Minibinder substitutions against a glycosyl transferase

This site on a glycosyl transferase poses a mixed chemical problem: its strands offer backbone hydrogen bonds and greasy side chains, while charged residues lie close by. An 83-residue minibinder has to accommodate both. All structures and outcomes here are computed, with binding predicted from a model's interface score.

Target sequence: MSKISVIIPPYNVEKYVERTLRSLMAQTFKDFEVIIINDGSTDNTEKIIQEVLQNANFQWKLINQENQGVSAARNRGIIESKGGYVCFLDADDYYHPTFLEKMYNKAKEKNYDLVFCNFSYVDENGKTILEPKQSKK

Starting binder, the initial working design: MSIKKLIKQGLIKKEKLLEILKEIIKEYKDIDGVVVGIIKLKGDESYKVEFIDEPLFVFEDDESIKLTLEQVIEIVEKDIKKQ

Computed backbone of the complex, before any changes:
């Protein structure tokens, strides 16, 4: 039984989705499932998802549906989830390799229900657009 | 998940989310912005909240991230008052 359900709602993200999925394959925390709600993509998104996930080191489920919008796709992902915690990951973003480990460990530390973190921006090639962690007003 | 996307998703009432964001800004004065990392969905119940000051989430360009946490709080406050 997985500790975390990661919900991914792809729609026409053929340029990005491989990086997103590979960031999950790189996680130091291993006890999670990935629920992918492919929201009616018309490009190579589904093909790429299936090709990358052939070698996944985590439990995953790919559900294809007619396009209904990202909020509906996320709600479908919640219904399909079996993890005690949920993480939402858009199919063009990605996690640092320790994201799930640090999130789970922090949540368990004092039974936190919601844990936030800081972020950075990158382009489609992984080049940082903004400096990581700006602690300014 | 950005705070803007969390608001649009409607998983937490706007008033409750505003309380949460105000607590974070009290505790972390120089914080530019935050993203949702992990959540245990509880509906309208009280959320026990924490922050990890590390850039563990990487965005591919999202306009909502360019707002400061103070600016996000102001936007949410104005939206609530219009109700």
């Amino acid at each position: 039984m997985s500790k975390i359900s990661v919900i991914i709602p792809p729609y026409n993200v053929e340029k990005y989705v491989e990086r997103t999925l590979r960031s999950l394959m790189a996680q130091t925390f291993k006890d999670f499932e990935v629920i992918i709600i492919n929201d009616g993509s018309t490009d190579n998104t589904e093909k790429i998802i299936q090709e990358v996930l052939q070698n996944a080191n985590f439990q995953w489920k790919l559900i294809n549906q007619e396009n209904q919008g990202v909020s509906a796709a996320r709600n479908r992902g919640i219904i399909e989830s079996k993890g005690g915690y949920v993480c939402f990951l858009d199919a063009d973003d990605y996690y640092h390799p320790t994201f799930l480990e640090k999130m789970y460990n922090k949540a368990k530390e004092k039974n936190y229900d919601l844990v936030f973190c800081n972020f950075s921006y990158v382009d489609e090639n992984g080049k940082t657009i903004l400096e990581p962690k700006q602690s300014k007003k | 998940m950005s705070i803007k996307k969390l608001i649009k998703q409607g998983l937490i009432k706007k008033e409750k989310l505003l309380e949460i964001l105000k607590e974070i800004i009290k505790e972390y004065k120089d914080i530019d912005g935050v993203v949702v990392g992990i959540i245990k969905l509880k509906g309208d119940e009280s959320y026990k909240v924490e922050f990890i000051d590390e850039p563990l989430f990487v965005f591919e360009d999202d306009e909502s991230i360019k707002l400061t946490l103070e600016q996000v709080i102001e936007i949410v406050e104005k939206d609530i008052k219009k109700q």

The first candidate changes E to R at position 50, in the binder's second strand, where glutamate packs on target K106 and Y112 and pairs its backbone with L114 and F116. It is far inferior by the score, and no reliable pose emerges. A positive charge beside K106 may be unwelcome.

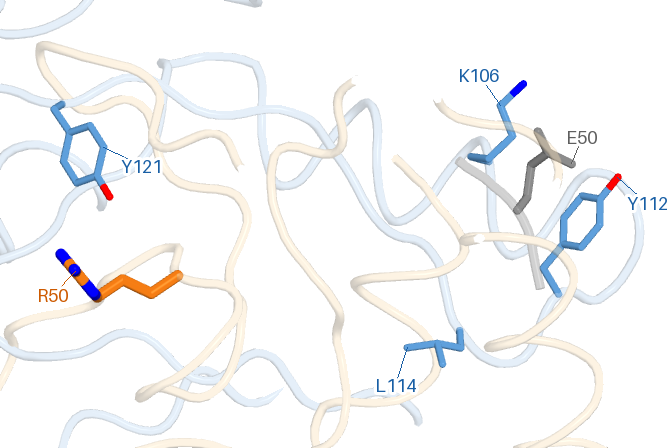
E to R at position 50, overlaid on the earlier pose near K106 and Y112, with the old side chain gray, the new orange and target residues blue. Here and below, any dashes link polar atoms that lie close in one sampled model; the discussion ignores those that don't recur across predictions.

Next come F to M at position 51, a strand residue touching target F116, C117 and N118, and L to M at position 56, a loop residue against target H96, F99, K102 and C117. The score is essentially unchanged, and neither is kept. Binder M51 loses only N118 and M56 retains leucine's contacts, so methionine seems an adequate hydrophobic stand-in.

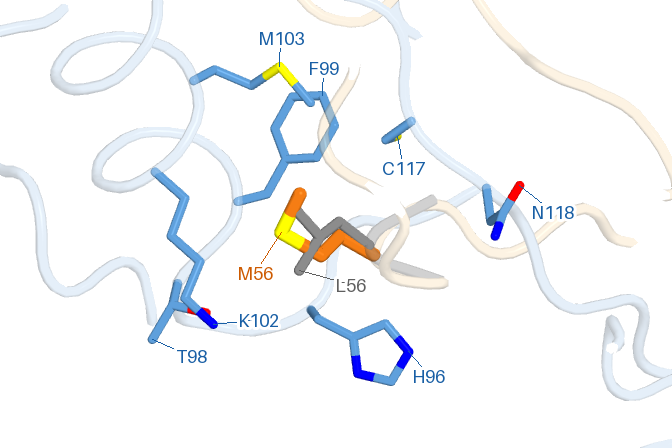
L to M at position 56, with target H96, F99, K102 and C117.

Another candidate combines two loop substitutions, D to E at position 30 and K to F at position 48. The aspartate grazes target S135, while the lysine packs on Y112 and hydrogen-bonds to K110, D113 and L114. By the score the pair is far inferior, with no dependable pose. Losing the well-connected lysine is the likelier cause, though it is not tested alone.

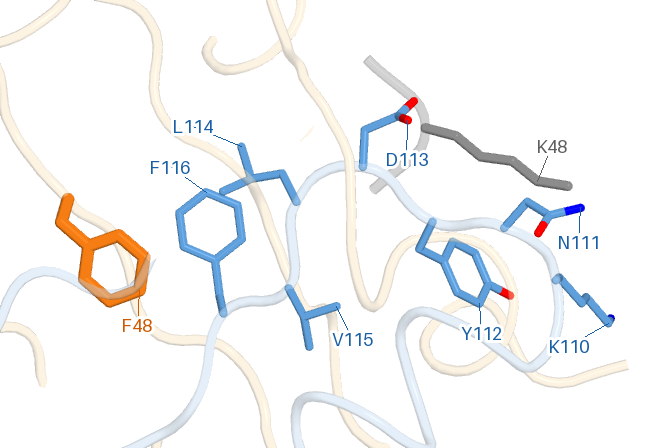
K to F at position 48, overlaid on the earlier pose near target K110, Y112 and D113.

K to G at position 5, in the first helix, comes with E to H at position 54, in a loop. The old residues form salt bridges with target D90 and K102, respectively. This candidate is far inferior by the score and cannot be placed with confidence. Either lost ion pair could matter, as could glycine's tendency to loosen helices.

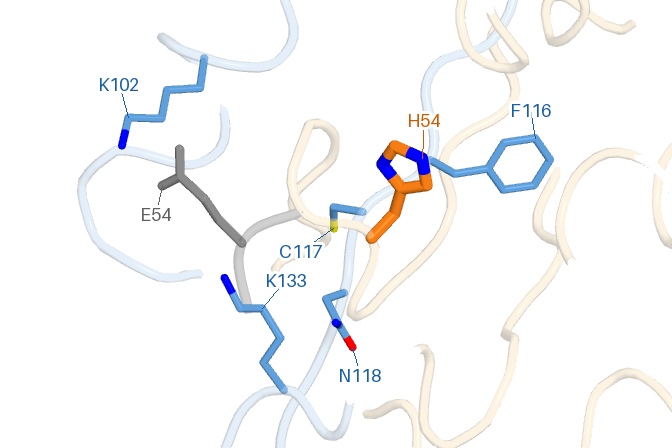
E to H at position 54, overlaid on the earlier pose near target K102 and N118.

P to E at position 55 replaces a loop proline resting on target F119 and P132. The score comes out about level, and the proline stays. Glutamate packs on N118 and F119, suggesting that the ring is dispensable.

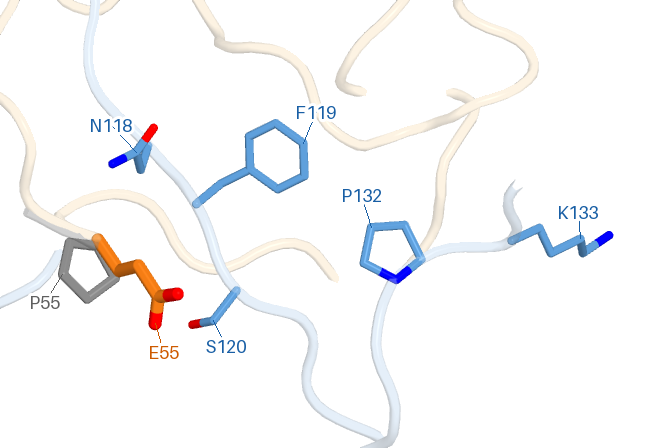
P to E at position 55, with target N118, F119 and P132.

E to I at position 50 returns to the glutamate beside target K106 and Y112. The result is far inferior by the score. The binder shifts, and isoleucine finds no stable contact. Arginine and isoleucine both remove a negative charge near K106, which may be their shared problem.

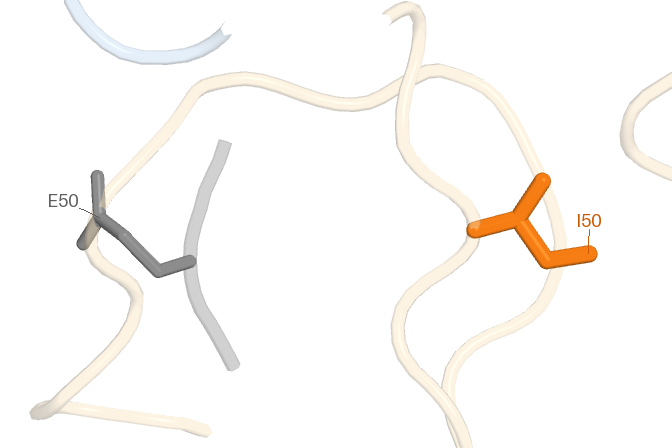
E to I at position 50, with the old binder overlaid on the new pose and no target residue near enough to draw.

Y to R at position 47 alters a loop tyrosine lying against target D113. The score rates it inferior. Arginine makes a backbone hydrogen bond to D113, but binder K42 loses its salt bridge there, so the added charge may disturb an existing pairing.

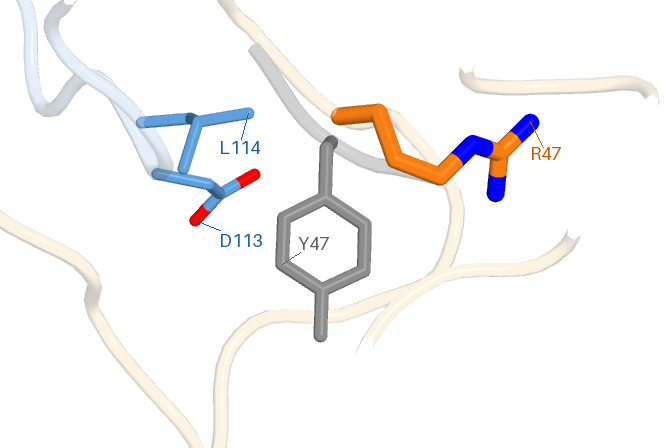
Y to R at position 47, with target D113 and L114.

I to V at position 52 shortens a second-strand residue packed against target K102, M103, K106 and V115. This candidate is superior by the score and becomes the working design. Valine keeps M103 and K106 but gives up K102, V115 and a backbone bond to N118. Elsewhere, binder D32 gains a hydrogen bond to N118, and binder D61 and S64 reach target Y121. The smaller side chain may let neighboring segments settle better.

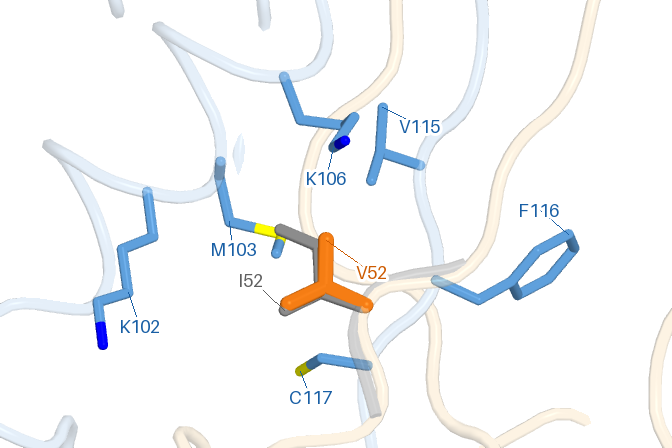
I to V at position 52, with target K102, M103, K106 and V115.

The first strand then takes V to T at position 35 and I to M at position 39. The valine packs on target C117 and F119, the isoleucine on V86 and L114. Superior by the score, the pair joins the working design. Threonine preserves valine's contacts, while methionine keeps its backbone bond to V86 but packs only on L114. Binder L41 now covers V86, and binder K40 gains a salt bridge with target D113. This repacking may explain the gain, but neither substitution can be credited alone.

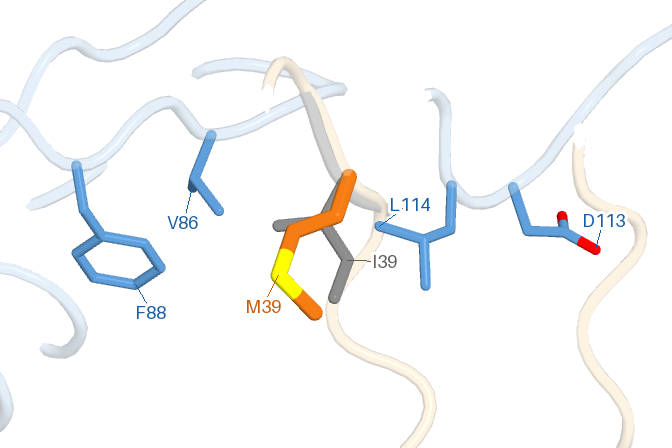
I to M at position 39, with target V86, F88 and L114.

K to P at position 42 replaces a loop lysine salt-bridged to target D113. The candidate proves far inferior by the score, and its pose is unresolved. Proline removes the charge and constrains the backbone, and either could be responsible.

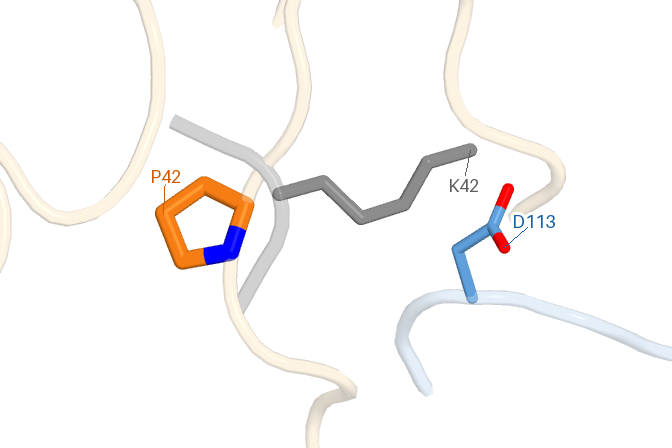
K to P at position 42, overlaid on the earlier pose beside target D113.

G to N at position 33, a loop residue skimming target C117 to F119, accompanies F to L at position 57, whose third-strand ring packs on target L89, D93, Y95 and F99. Together they are inferior by the score. Asparagine adds hydrogen bonds to F119, but leucine packs only on Y95, and binder V52 and D53 lose bonds to N118. An underfilled hydrophobic patch is one plausible cause.

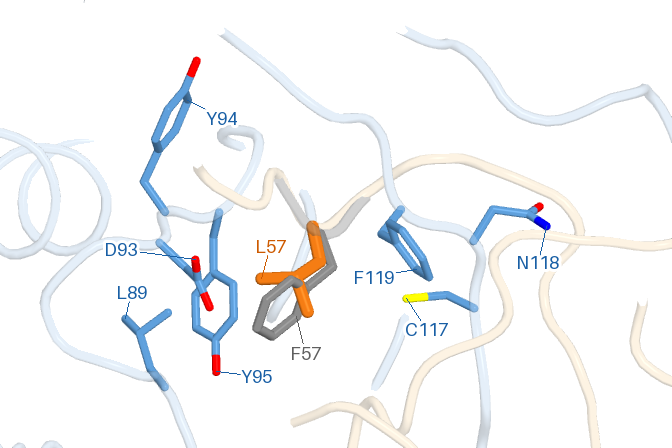
F to L at position 57, with target L89, D93 and Y95.

E to M at position 60 changes a third-strand glutamate that touches target Y16, sits near the like charge of D92 and hydrogen-bonds to the backbone of E124. By the score, methionine is inferior. It keeps the packing and removes the charge conflict, but loses the E124 bond, which may be worth more.

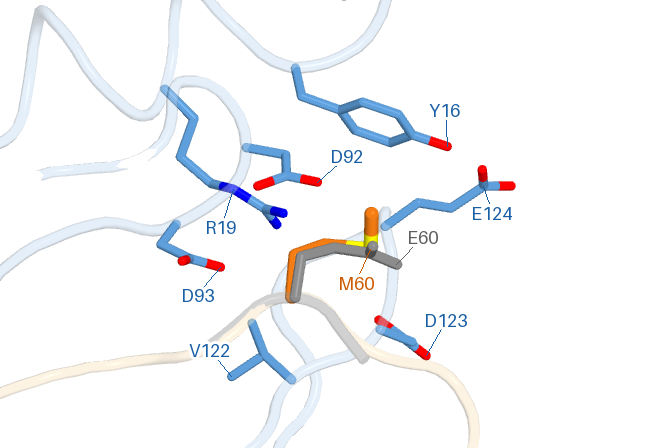
E to M at position 60, with target Y16, D92 and E124.

L to F at position 17 enlarges a second-helix residue that only brushes target F116. This candidate is inferior by the score. The new ring packs on F116, but binder L21 loses that contact, and binder D61 and S64 leave target Y121. The extra bulk probably displaces useful packing.

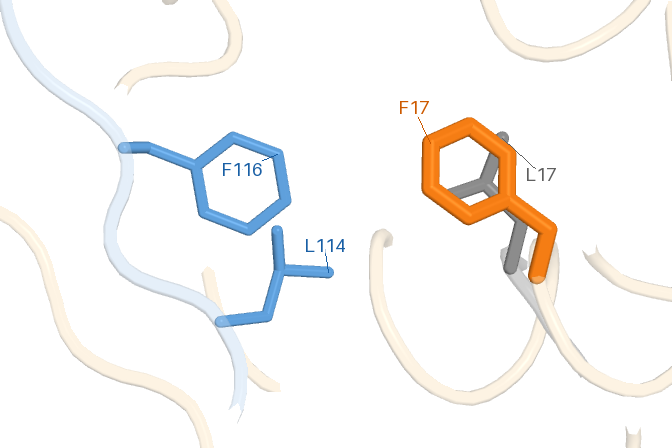
L to F at position 17, with target L114 and F116.

P to V at position 55, on target F119, is combined with E to R at position 60, near target Y16, D92 and E124. The score is far inferior to the working design's, and no trustworthy pose results. Arginine might seem suited to these acids, but like methionine it removes the carboxylate that can bond to E124's backbone. Valine's share of the loss is unknown.

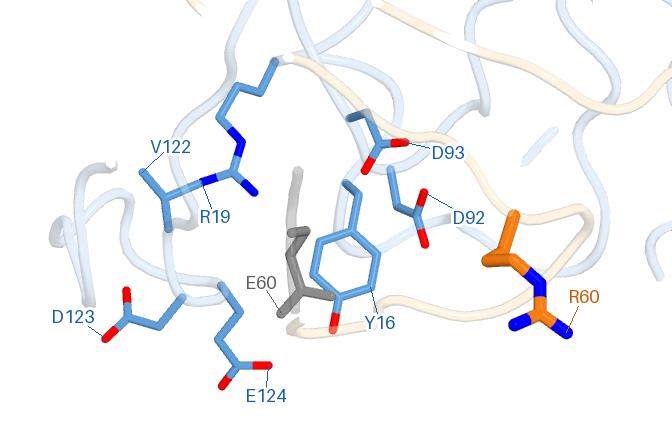
E to R at position 60, overlaid on the earlier pose near target Y16, D92 and E124.

F to A at position 51 and L to E at position 56 revisit the residues packed on target F116 and F99, respectively. The combination is far inferior by the score. The binder moves, alanine scarcely reaches F116, and glutamate forms a salt bridge with K102 but loses H96 and C117. Since paired methionines are tolerated, hydrophobic bulk at one or both positions seems important.

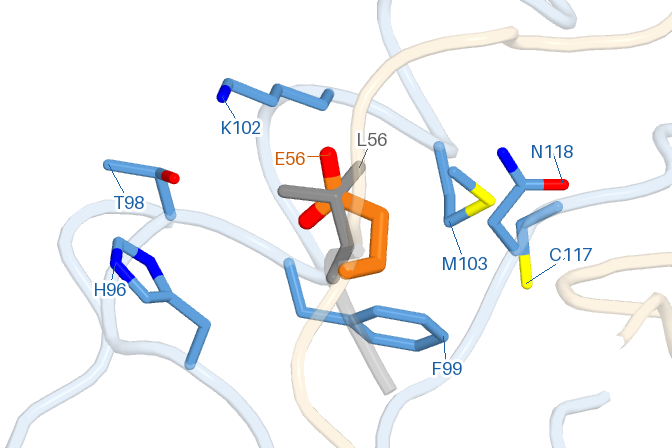
L to E at position 56, with target H96, F99, K102 and C117.

V to M at position 58 replaces a third-strand valine against target Y94 and V122. By the score it is far inferior. Methionine keeps those contacts and adds H96, while binder D61 loses its backbone bond to V122 and binder D32 its bond to N118. Valine's branched shape may support the strand better, though the contacts hardly explain so large a drop.

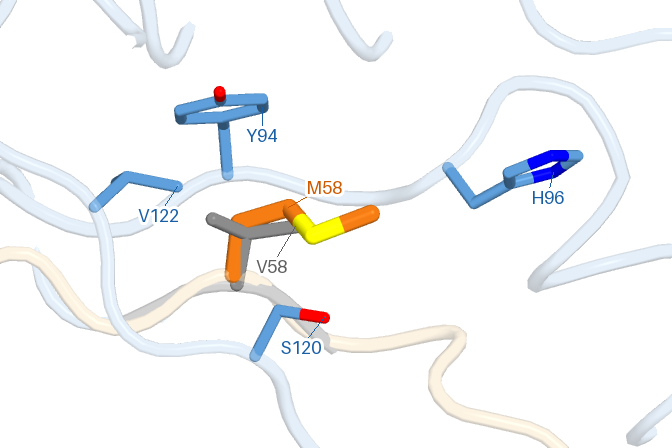
V to M at position 58, with target Y94, H96 and V122.

The best design carries V to T at position 35, I to M at position 39 and I to V at position 52. It is far superior to the start by the score, with a confidently predicted interface in which binder V52 again bonds to the backbone of target N118.

Final sequence: MSIKKLIKQGLIKKEKLLEILKEIIKEYKDIDGVTVGIMKLKGDESYKVEFVDEPLFVFEDDESIKLTLEQVIEIVEKDIKKQ

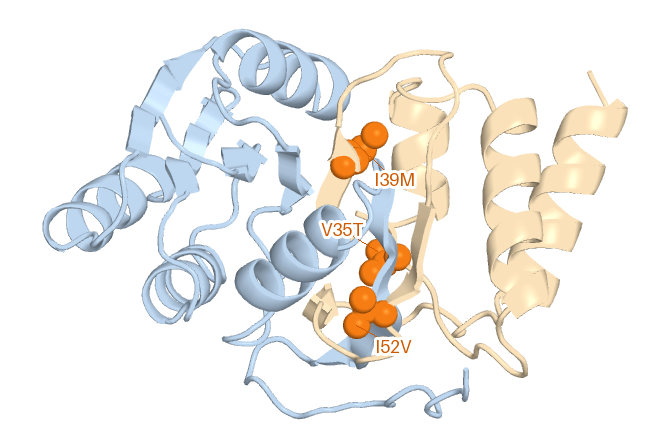
The final complex, target pale blue and binder pale orange, with the substituted side chains as orange spheres.

The predictions favor a binder whose strands, around positions 35 to 40 and 48 to 59, pair with the target's backbone from D113 to V122. They favor substantial hydrophobic side chains at binder positions 51 and 56, probably an aromatic ring at 57, compact valines at 52 and 58, and threonine at 35 together with methionine at 39. Glutamate is preferred at 50 and 60, lysine at 42 and tyrosine at 47. Binder K5, K48 and E54 look worth retaining, although each is changed only in a pair. The things to avoid are extra bulk at 17 or 58, proline at 42, and giving up established packing or hydrogen bonds for a charge that merely looks complementary.